The target is an HPr family phosphocarrier protein from Paenibacillaceae, or possibly one domain of it. The site spans helical surfaces and neighbouring loops, mixing hydrophobic and charged side chains. The binder is an antibody Fv. Every structure and binding outcome here is computed rather than measured.

Target sequence: MATKKIVIRLSEDKTIAELGKILTGFNSEVMIKKNEGVHYKEANLKSILGLINLRLNNGDGVTIEGVGEEAEEAVEVVATFLGGTR

Starting binder: VH: QVQLQQSGPELVRPGVSVKISCKGSGYTSVSKNVHWVKQSHAESLEWIGVINLDNGNANYNQKFKDKATMTVDISSSTAYLELARLTSEDSAIYYCARNRRGLFALFYWGQGTLVTVSS VL: DIVMTQTPKFLLVSAGDKVTITCKASQSVSNDLTWYQQKPGQSPKLLIYYISVRRAGVPDRFTGSGYGTDFTFTISTVQAEDLAVYFCQQDKSLPLTFGGGTKVEIK

This is the structural model for those sequences.
Amino acid sequence: MATKKIVIRLSEDKTIAELGKILTGFNSEVMIKKNEGVHYKEANLKSILGLINLRLNNGDGVTIEGVGEEAEEAVEVVATFLGGTR
Amino acid sequence: QVQLQQSGPELVRPGVSVKISCKGSGYTSVSKNVHWVKQSHAESLEWIGVINLDNGNANYNQKFKDKATMTVDISSSTAYLELARLTSEDSAIYYCARNRRGLFALFYWGQGTLVTVSS
Amino acid sequence: DIVMTQTPKFLLVSAGDKVTITCKASQSVSNDLTWYQQKPGQSPKLLIYYISVRRAGVPDRFTGSGYGTDFTFTISTVQAEDLAVYFCQQDKSLPLTFGGGTKVEIK
Repeated sequence: MATKKIVIRLSEDKTIAELGKILTGFNSEVMIKKNEGVHYKEANLKSILGLINLRLNNGDGVTIEGVGEEAEEAVEVVATFLGGTR
Repeated sequence: QVQLQQSGPELVRPGVSVKISCKGSGYTSVSKNVHWVKQSHAESLEWIGVINLDNGNANYNQKFKDKATMTVDISSSTAYLELARLTSEDSAIYYCARNRRGLFALFYWGQGTLVTVSS
Repeated sequence: DIVMTQTPKFLLVSAGDKVTITCKASQSVSNDLTWYQQKPGQSPKLLIYYISVRRAGVPDRFTGSGYGTDFTFTISTVQAEDLAVYFCQQDKSLPLTFGGGTKVEIK
């Protein structure tokens, strides 16, 4: 299992649908978790309804968790896509 | 895991054509795109184009539009690069390469095919 | 076409030295920047993609950074097996374009 915490800073030229497509190329399942004190929401990044339910905004703190053979790379790709390394 | 096997080296005279093959095996996480790359010398990589293994749709670098023709055999999942009217400037190593779905970075490379055009 | 300008063209270093290679794009490629290693007689090998994501099995001494037009590839403590030509490549738009390469030799 791989995990990474980031602050969302999504670039204007990137969309969440684009991220879903990238993840189909990895042998892993990736979850994103939004924790606000005692409340927490999560979604599988391949689930459009789940992602809508999270209501992700720039500035949100999230935890990215991956499982599977390629989880470490997939988590790093998601983190970079969502702006975690800028 | 993913292996791309290219046809062997070619030694040809100017003015003829050559056709290079690329066949992959292994993991299914790769995209259906096959890219072709020319290496004229150690510090020169040039993208020729990309072709889709399922439907044969291709996108060419304009520089190679009149030199190169990419085709596929859908039933065998084999990509081909044909180089026409060869000159000494076409002498190079030609690679096939494949990307992962959603990313155009070239994750998987064939061993290369040396084409030598001699008078 | 997006022009990738890679510097330096040649480095002669000692084992243990830090190697720094830069790549500049003629227009923004945002995150879509990849680094390849090509050892003598071998095909190019992808080391780092998406600016900074190391491919599985790539040692920690290889790192990438940057965004948009300015990118850096670093080998923190170069080893004898790192003798190669290194290339950057943008994968934002077609045609895909490569930097001119950096030959790294170890004394």

Binder residues are marked HC (heavy chain) or LC (light chain) and numbered sequentially along each chain; unmarked residues belong to the target. Each design is compared with the reference, the best design so far, which at first is the starting binder.

## Design 1: HC 103 and LC 31

HC Leu103→Asn replaces a CDR-H3 residue resting on Ile22 and Phe26. LC Asn31→Asp alters a CDR-L1 residue that lies against Thr80 and hydrogen-bonds to its backbone.

Applied together, these replacements yield a much looser predicted binder, with no reliable pose. Asparagine probably suits the hydrophobic patch poorly, and aspartate cannot donate a hydrogen bond as the amide can. Either could be responsible.

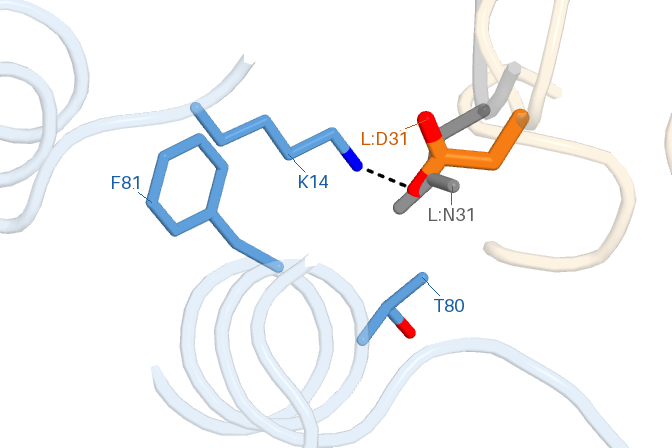
LC Asn31→Asp near Lys14, Thr80 and Phe81, with the old side chain gray, the new one orange and target residues blue. Dashes in these pictures mark polar contacts in a single prediction; the text goes by what most predictions agree on, which may be fewer bonds.

## Design 2: HC 101 and LC 55

HC Arg101→Gln and LC Arg55→Asn each remove a positive charge. The first arginine, in CDR-H3, grazes Lys21, Ile22, Thr24 and Gly25; the second, in CDR-L2, brushes Glu73.

For this pair, predicted binding is far lower, and the complex cannot be placed with confidence. Such light contacts hardly explain the drop, though attraction to the site's acidic residues may matter.

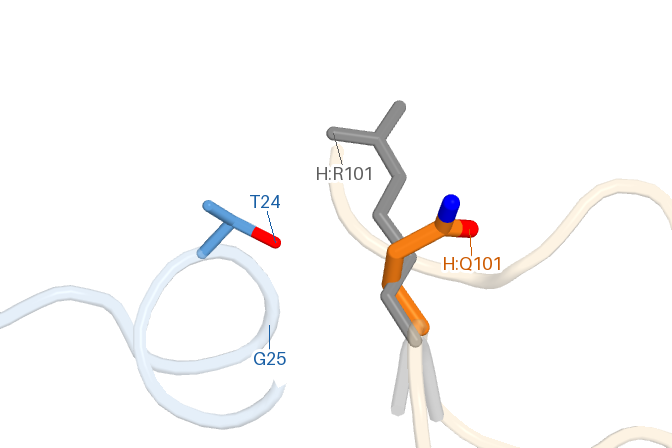
HC Arg101→Gln, laid onto the earlier design's pose, near Thr24 and Gly25.

## Design 3: HC 29 and LC 50

HC Ser29→Gln lengthens a CDR-H1 residue touching Gly25, while LC Tyr50→Asn removes a CDR-L2 ring lying on Thr80 and Phe81.

The binder is now expected to bind less readily, and its pose is uncertain. A short amide plausibly cannot cover the surface that tyrosine does, although the glutamine may also contribute.

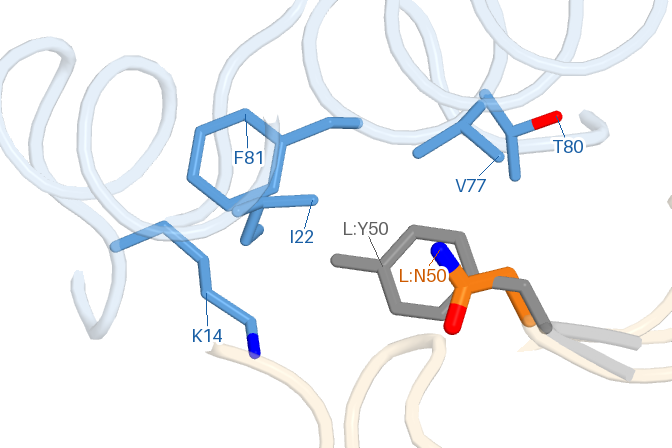
LC Tyr50→Asn among Lys14, Ile22, Val77, Thr80 and Phe81.

## Design 4: HC 27 and LC 49

HC Tyr27→Ile changes a CDR-H1 residue with no persistent target contact. LC Tyr49→Ile changes a framework residue that sits against Phe26 and Val77 and hydrogen-bonds to Glu73.

The result is a looser predicted binder without a dependable pose. Isoleucine offers neither a flat ring nor a hydroxyl, making LC 49 the likelier cause, but HC 27 could matter through loop shape.

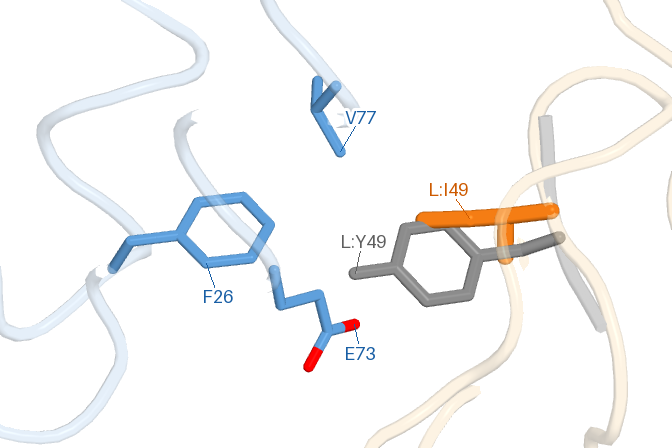
LC Tyr49→Ile beside Phe26, Glu73 and Val77.

## Design 5: HC 100

HC Arg100→Lys keeps the charge of a CDR-H3 residue that forms a salt bridge with Glu70, touches Phe26 and hydrogen-bonds to the Gly25 backbone.

Predicted binding is higher, and this design becomes the reference. Lysine keeps all those interactions while the light chain's contacts shift. LC Asn31 trades its hydrogen bond to Thr80 for one to Lys14, LC Tyr49 settles against Glu73, and the LC Ala56 backbone bonds to Glu73 too. The salt bridges from LC Asp32 to Lys14 and LC Lys92 to Asp13 disappear. The slimmer cation may let the whole Fv seat better.

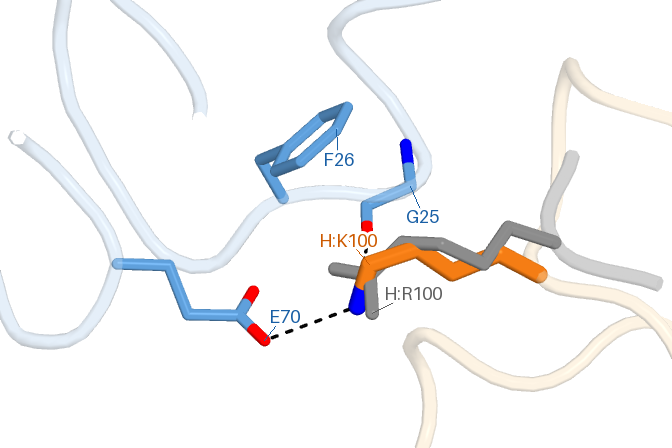
HC Arg100→Lys with Gly25, Phe26 and Glu70.

## Design 6: LC 51 and LC 91

LC Ile51→Thr in CDR-L2 and LC Asp91→Gly in CDR-L3 both alter residues without lasting target contacts.

With these replacements, the binder is predicted to bind more readily, and both are carried forward. Neither new residue engages the target steadily. Elsewhere, LC Tyr67 gains a hydrogen bond to Asp13, while HC Ser29 leaves Gly25 and HC Leu103 leaves Phe26. The benefit seems indirect, perhaps through loop conformation, and cannot be assigned to either replacement.

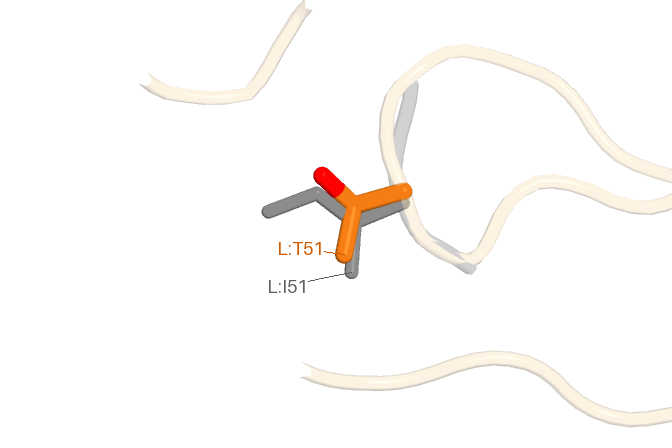
LC Ile51→Thr, with no target residue close enough to be drawn.

## Design 7: LC 52

LC Ser52→Ala removes the hydroxyl from a CDR-L2 residue that only skims Thr80.

This yields a predicted binder about equivalent to the reference, and it is not kept. LC Ala52 and LC Thr51 now touch Thr85, the LC Gly66 backbone hydrogen-bonds to it, and LC Tyr67 meets Lys14. The hydroxyl appears dispensable, and added contacts need not add predicted affinity.

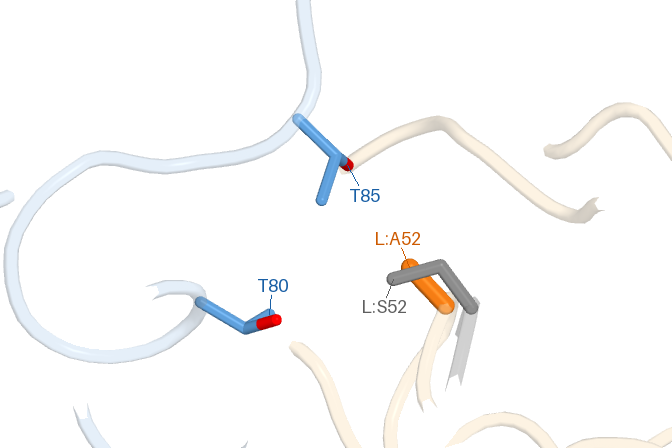
LC Ser52→Ala near Thr80 and Thr85.

## Design 8: LC 50 and LC 56

LC Tyr50→Glu replaces a ring now nestled among Ile22, Val77, Thr80 and Phe81. LC Ala56→Asn enlarges a CDR-L2 residue whose backbone bonds to Glu73.

For this combination, computed binding is much lower, and no trustworthy pose emerges. Burying a carboxylate in a largely hydrophobic patch is probably costly. That agrees with Design 3, though neither design changes LC 50 alone.

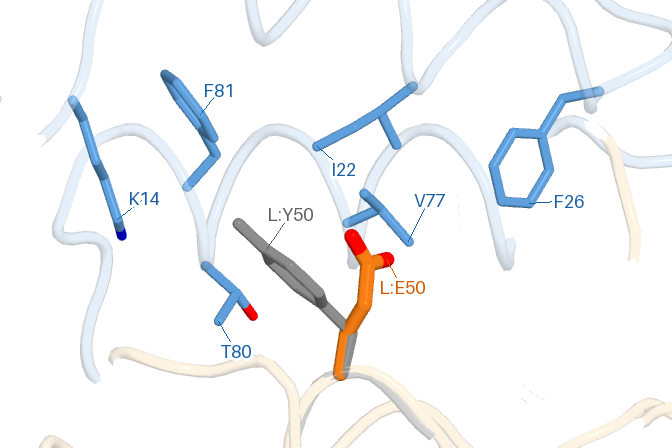
LC Tyr50→Glu, laid onto the earlier design's pose, among Lys14, Ile22, Phe26, Val77, Thr80 and Phe81.

## Design 9: HC 100 and LC 49

HC Lys100→Ser shortens the residue that reaches Gly25, Phe26 and Glu70. LC Tyr49→Trp enlarges the ring that touches Phe26 and hydrogen-bonds to Glu73.

The binder is now predicted to bind far less readily, and its placement is unresolved. Serine cannot form the salt bridge, and tryptophan lacks the hydroxyl and may crowd its neighbours, so both sides of Phe26 could be disturbed.

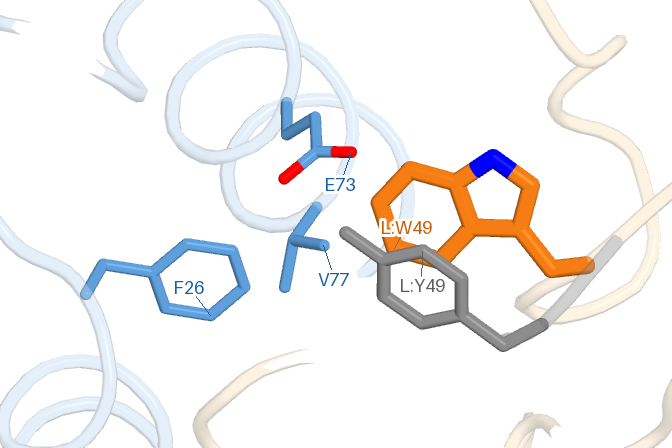
LC Tyr49→Trp beside Phe26, Glu73 and Val77.

## Design 10: HC 102 and LC 49

HC Gly102→Leu adds a side chain where CDR-H3 passes lightly over Lys21 and Ile22. LC Tyr49→Phe keeps the ring on Phe26 but removes the hydroxyl that bonds to Glu73.

Together they yield a far looser predicted binder. HC Leu102 touches Lys21, and LC Phe49 contacts Phe26, Glu73 and Val77 without the hydrogen bond. HC Leu103 regains Phe26, but HC Lys100 no longer rests on Gly25, nor LC Asn31 on Thr80. The missing hydroxyl, a less flexible CDR-H3, or both could explain the loss.

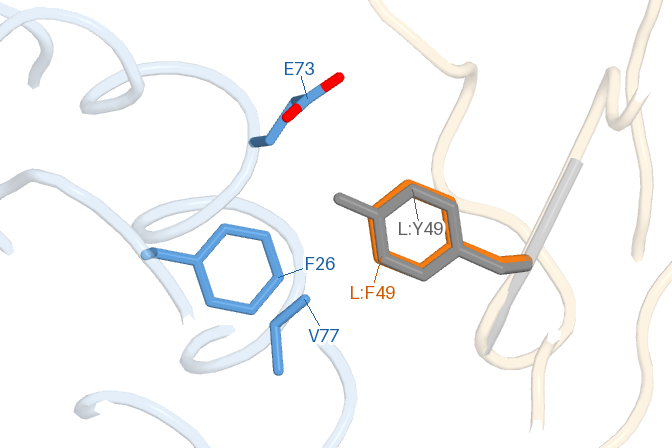
LC Tyr49→Phe beside Phe26, Glu73 and Val77.

## Design 11: HC 101 and LC 31

HC Arg101→Gly removes a side chain now lying on Thr24. LC Asn31→Lys replaces an amide that hydrogen-bonds to Lys14 and touches Thr80.

Predicted binding is lower. LC Lys31 bonds to the backbones of Thr80 and Gly84 instead of to Lys14, and HC Gly101 makes only glancing contact. HC Gly102 gains a backbone bond to Lys21, but HC Lys100 loses its bond to Gly25, LC Tyr50 leaves Ile22, and LC Tyr67 releases Ser11. The new bonds apparently do not repay those losses.

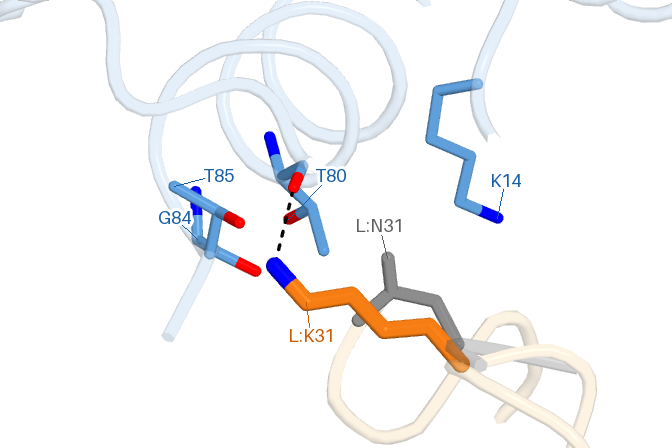
LC Asn31→Lys with Lys14, Thr80, Gly84 and Thr85.

## Design 12: LC 32 and LC 52

LC Asp32→Tyr replaces a CDR-L1 residue that has had no stable partner since Design 5. LC Ser52→Gly trims the residue skimming Thr80.

The binder is now expected to bind more readily and becomes the reference. LC Tyr32 lies against Glu18 and Ile22 and hydrogen-bonds to Glu18, while LC Gly52 makes no steady contact. LC Thr51 and the LC Gly66 backbone engage Thr85, and HC Ser29 returns to Gly25. Tyrosine plausibly suits this mixed acidic and hydrophobic surface better than aspartate, though the glycine may share the credit.

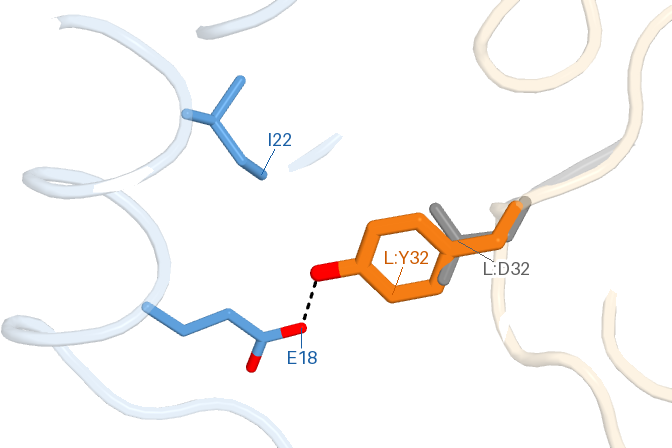
LC Asp32→Tyr with Glu18 and Ile22.

## Design 13: HC 29

HC Ser29→Tyr puts a large ring in place of a serine that touches Gly25 and now hydrogen-bonds to its backbone.

This yields a binder predicted to roughly match the reference, which stays in place. The tyrosine spreads over Gly25, Phe26 and Asn27 and bonds to Asn27. However, the serine's hydrogen bond is gone, as is that from HC Arg101 to the Thr24 backbone. Gains and losses seem to cancel.

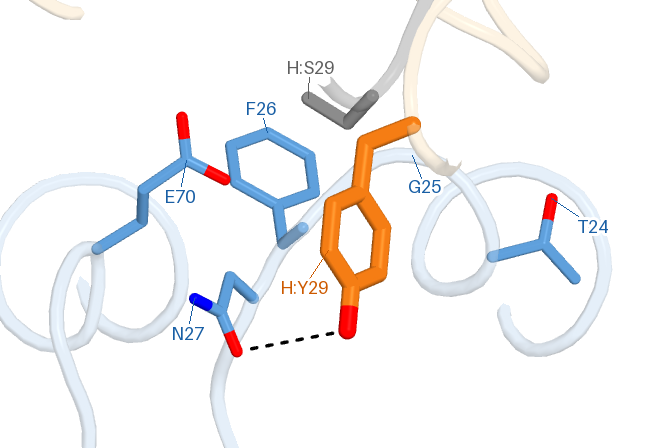
HC Ser29→Tyr near Thr24, Gly25, Phe26, Asn27 and Glu70.

## Design 14: LC 32 and LC 51

LC Tyr32→Asp restores the original residue in place of the ring on Glu18 and Ile22. LC Thr51→Ala shrinks a residue touching Thr85.

For this pair, modelled binding is lower. Neither new residue holds a target contact, although LC Tyr49 picks up Val77. Because LC Gly52 remains, the result supports a role for the tyrosine, but the simultaneous loss at LC 51 prevents a clean attribution.

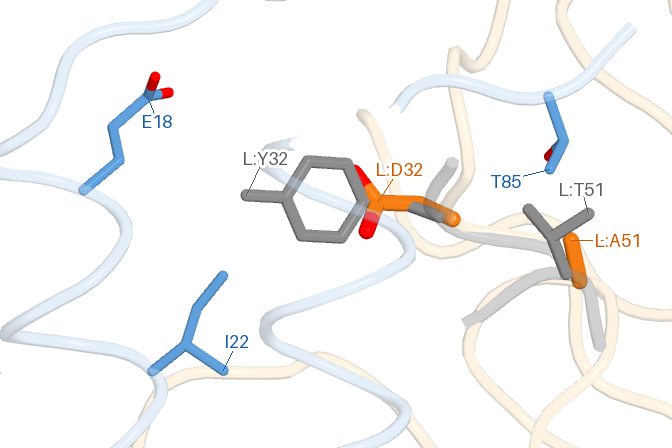
LC Tyr32→Asp and LC Thr51→Ala with Glu18, Ile22 and Thr85.

## Design 15: HC 29 and LC 53

HC Ser29→Arg puts a long cation at the Gly25 contact. LC Val53→Glu changes a CDR-L2 residue seated against Glu73, Glu76 and Val77.

The binder is now predicted to bind much less readily, with no convincing pose. Repulsion from Glu73 and Glu76 is a likely cause. HC 29 accepts a bulky tyrosine, so size alone is a weak explanation there, although arginine's charge could matter.

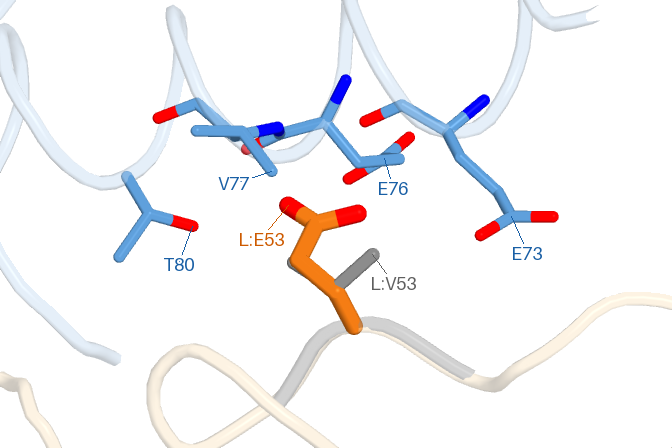
LC Val53→Glu, laid onto the earlier design's pose, near Glu73, Glu76, Val77 and Thr80.

## Design 16: HC 102

HC Gly102→Asn adds an amide where CDR-H3 brushes Lys21, Ile22 and Thr24.

Applied alone, it yields a looser predicted binder. The asparagine hydrogen-bonds to Thr24 and the Lys21 backbone, and HC Arg101 reaches Phe26 and forms a salt bridge with Glu70. Yet HC Lys100 and HC Ser29 both lose contact with Gly25. A side chain here seems to shift the loop unfavorably, which would also fit the leucine in Design 10.

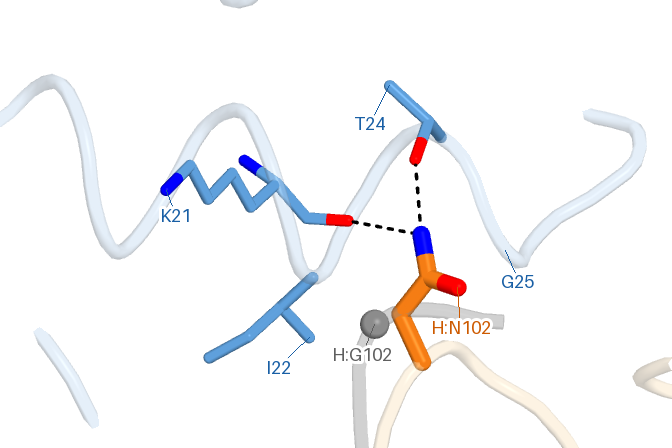
HC Gly102→Asn with Lys21, Ile22, Thr24 and Gly25.

## The resulting binder

Design 12 is the best overall, with a confidently modelled interface and far better predicted binding than the start. It carries HC Arg100→Lys together with LC Asp32→Tyr, Ile51→Thr, Ser52→Gly and Asp91→Gly.

Final binder: VH: QVQLQQSGPELVRPGVSVKISCKGSGYTSVSKNVHWVKQSHAESLEWIGVINLDNGNANYNQKFKDKATMTVDISSSTAYLELARLTSEDSAIYYCARNKRGLFALFYWGQGTLVTVSS VL: DIVMTQTPKFLLVSAGDKVTITCKASQSVSNYLTWYQQKPGQSPKLLIYYTGVRRAGVPDRFTGSGYGTDFTFTISTVQAEDLAVYFCQQGKSLPLTFGGGTKVEIK

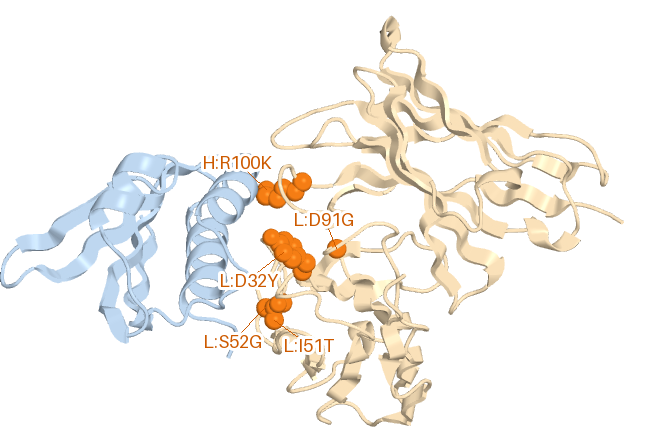
The whole final complex, with the target pale blue, the binder pale orange and side chains that differ from the start shown as orange spheres.

## What this target wants

The predictions favor tyrosines over the target's hydrophobic surface: LC Tyr50 on Ile22, Val77, Thr80 and Phe81, LC Tyr49 between Phe26 and Glu73, and LC Tyr32 between Ile22 and Glu18. The last two pair ring contact with a hydrogen bond to glutamate. Nonpolar HC Leu103 and LC Val53 complete this cover, while LC Asn31, Thr51, Gly66 and Tyr67 hold the edge formed by Ser11, Asp13, Lys14 and Thr85.

In CDR-H3, the predictions favor lysine at HC 100, reaching Glu70 and the Gly25 backbone, followed by arginine and glycine. HC 29 accepts serine or tyrosine, and small residues serve at LC 52.

They argue against polar or charged replacements on the hydrophobic patch, acids facing Glu73 and Glu76, side chains at HC 102, and new contacts that displace those at Gly25. The preferences for HC Lys100 and HC Gly102 rest on single replacements; most others are inferred from paired ones and are less certain.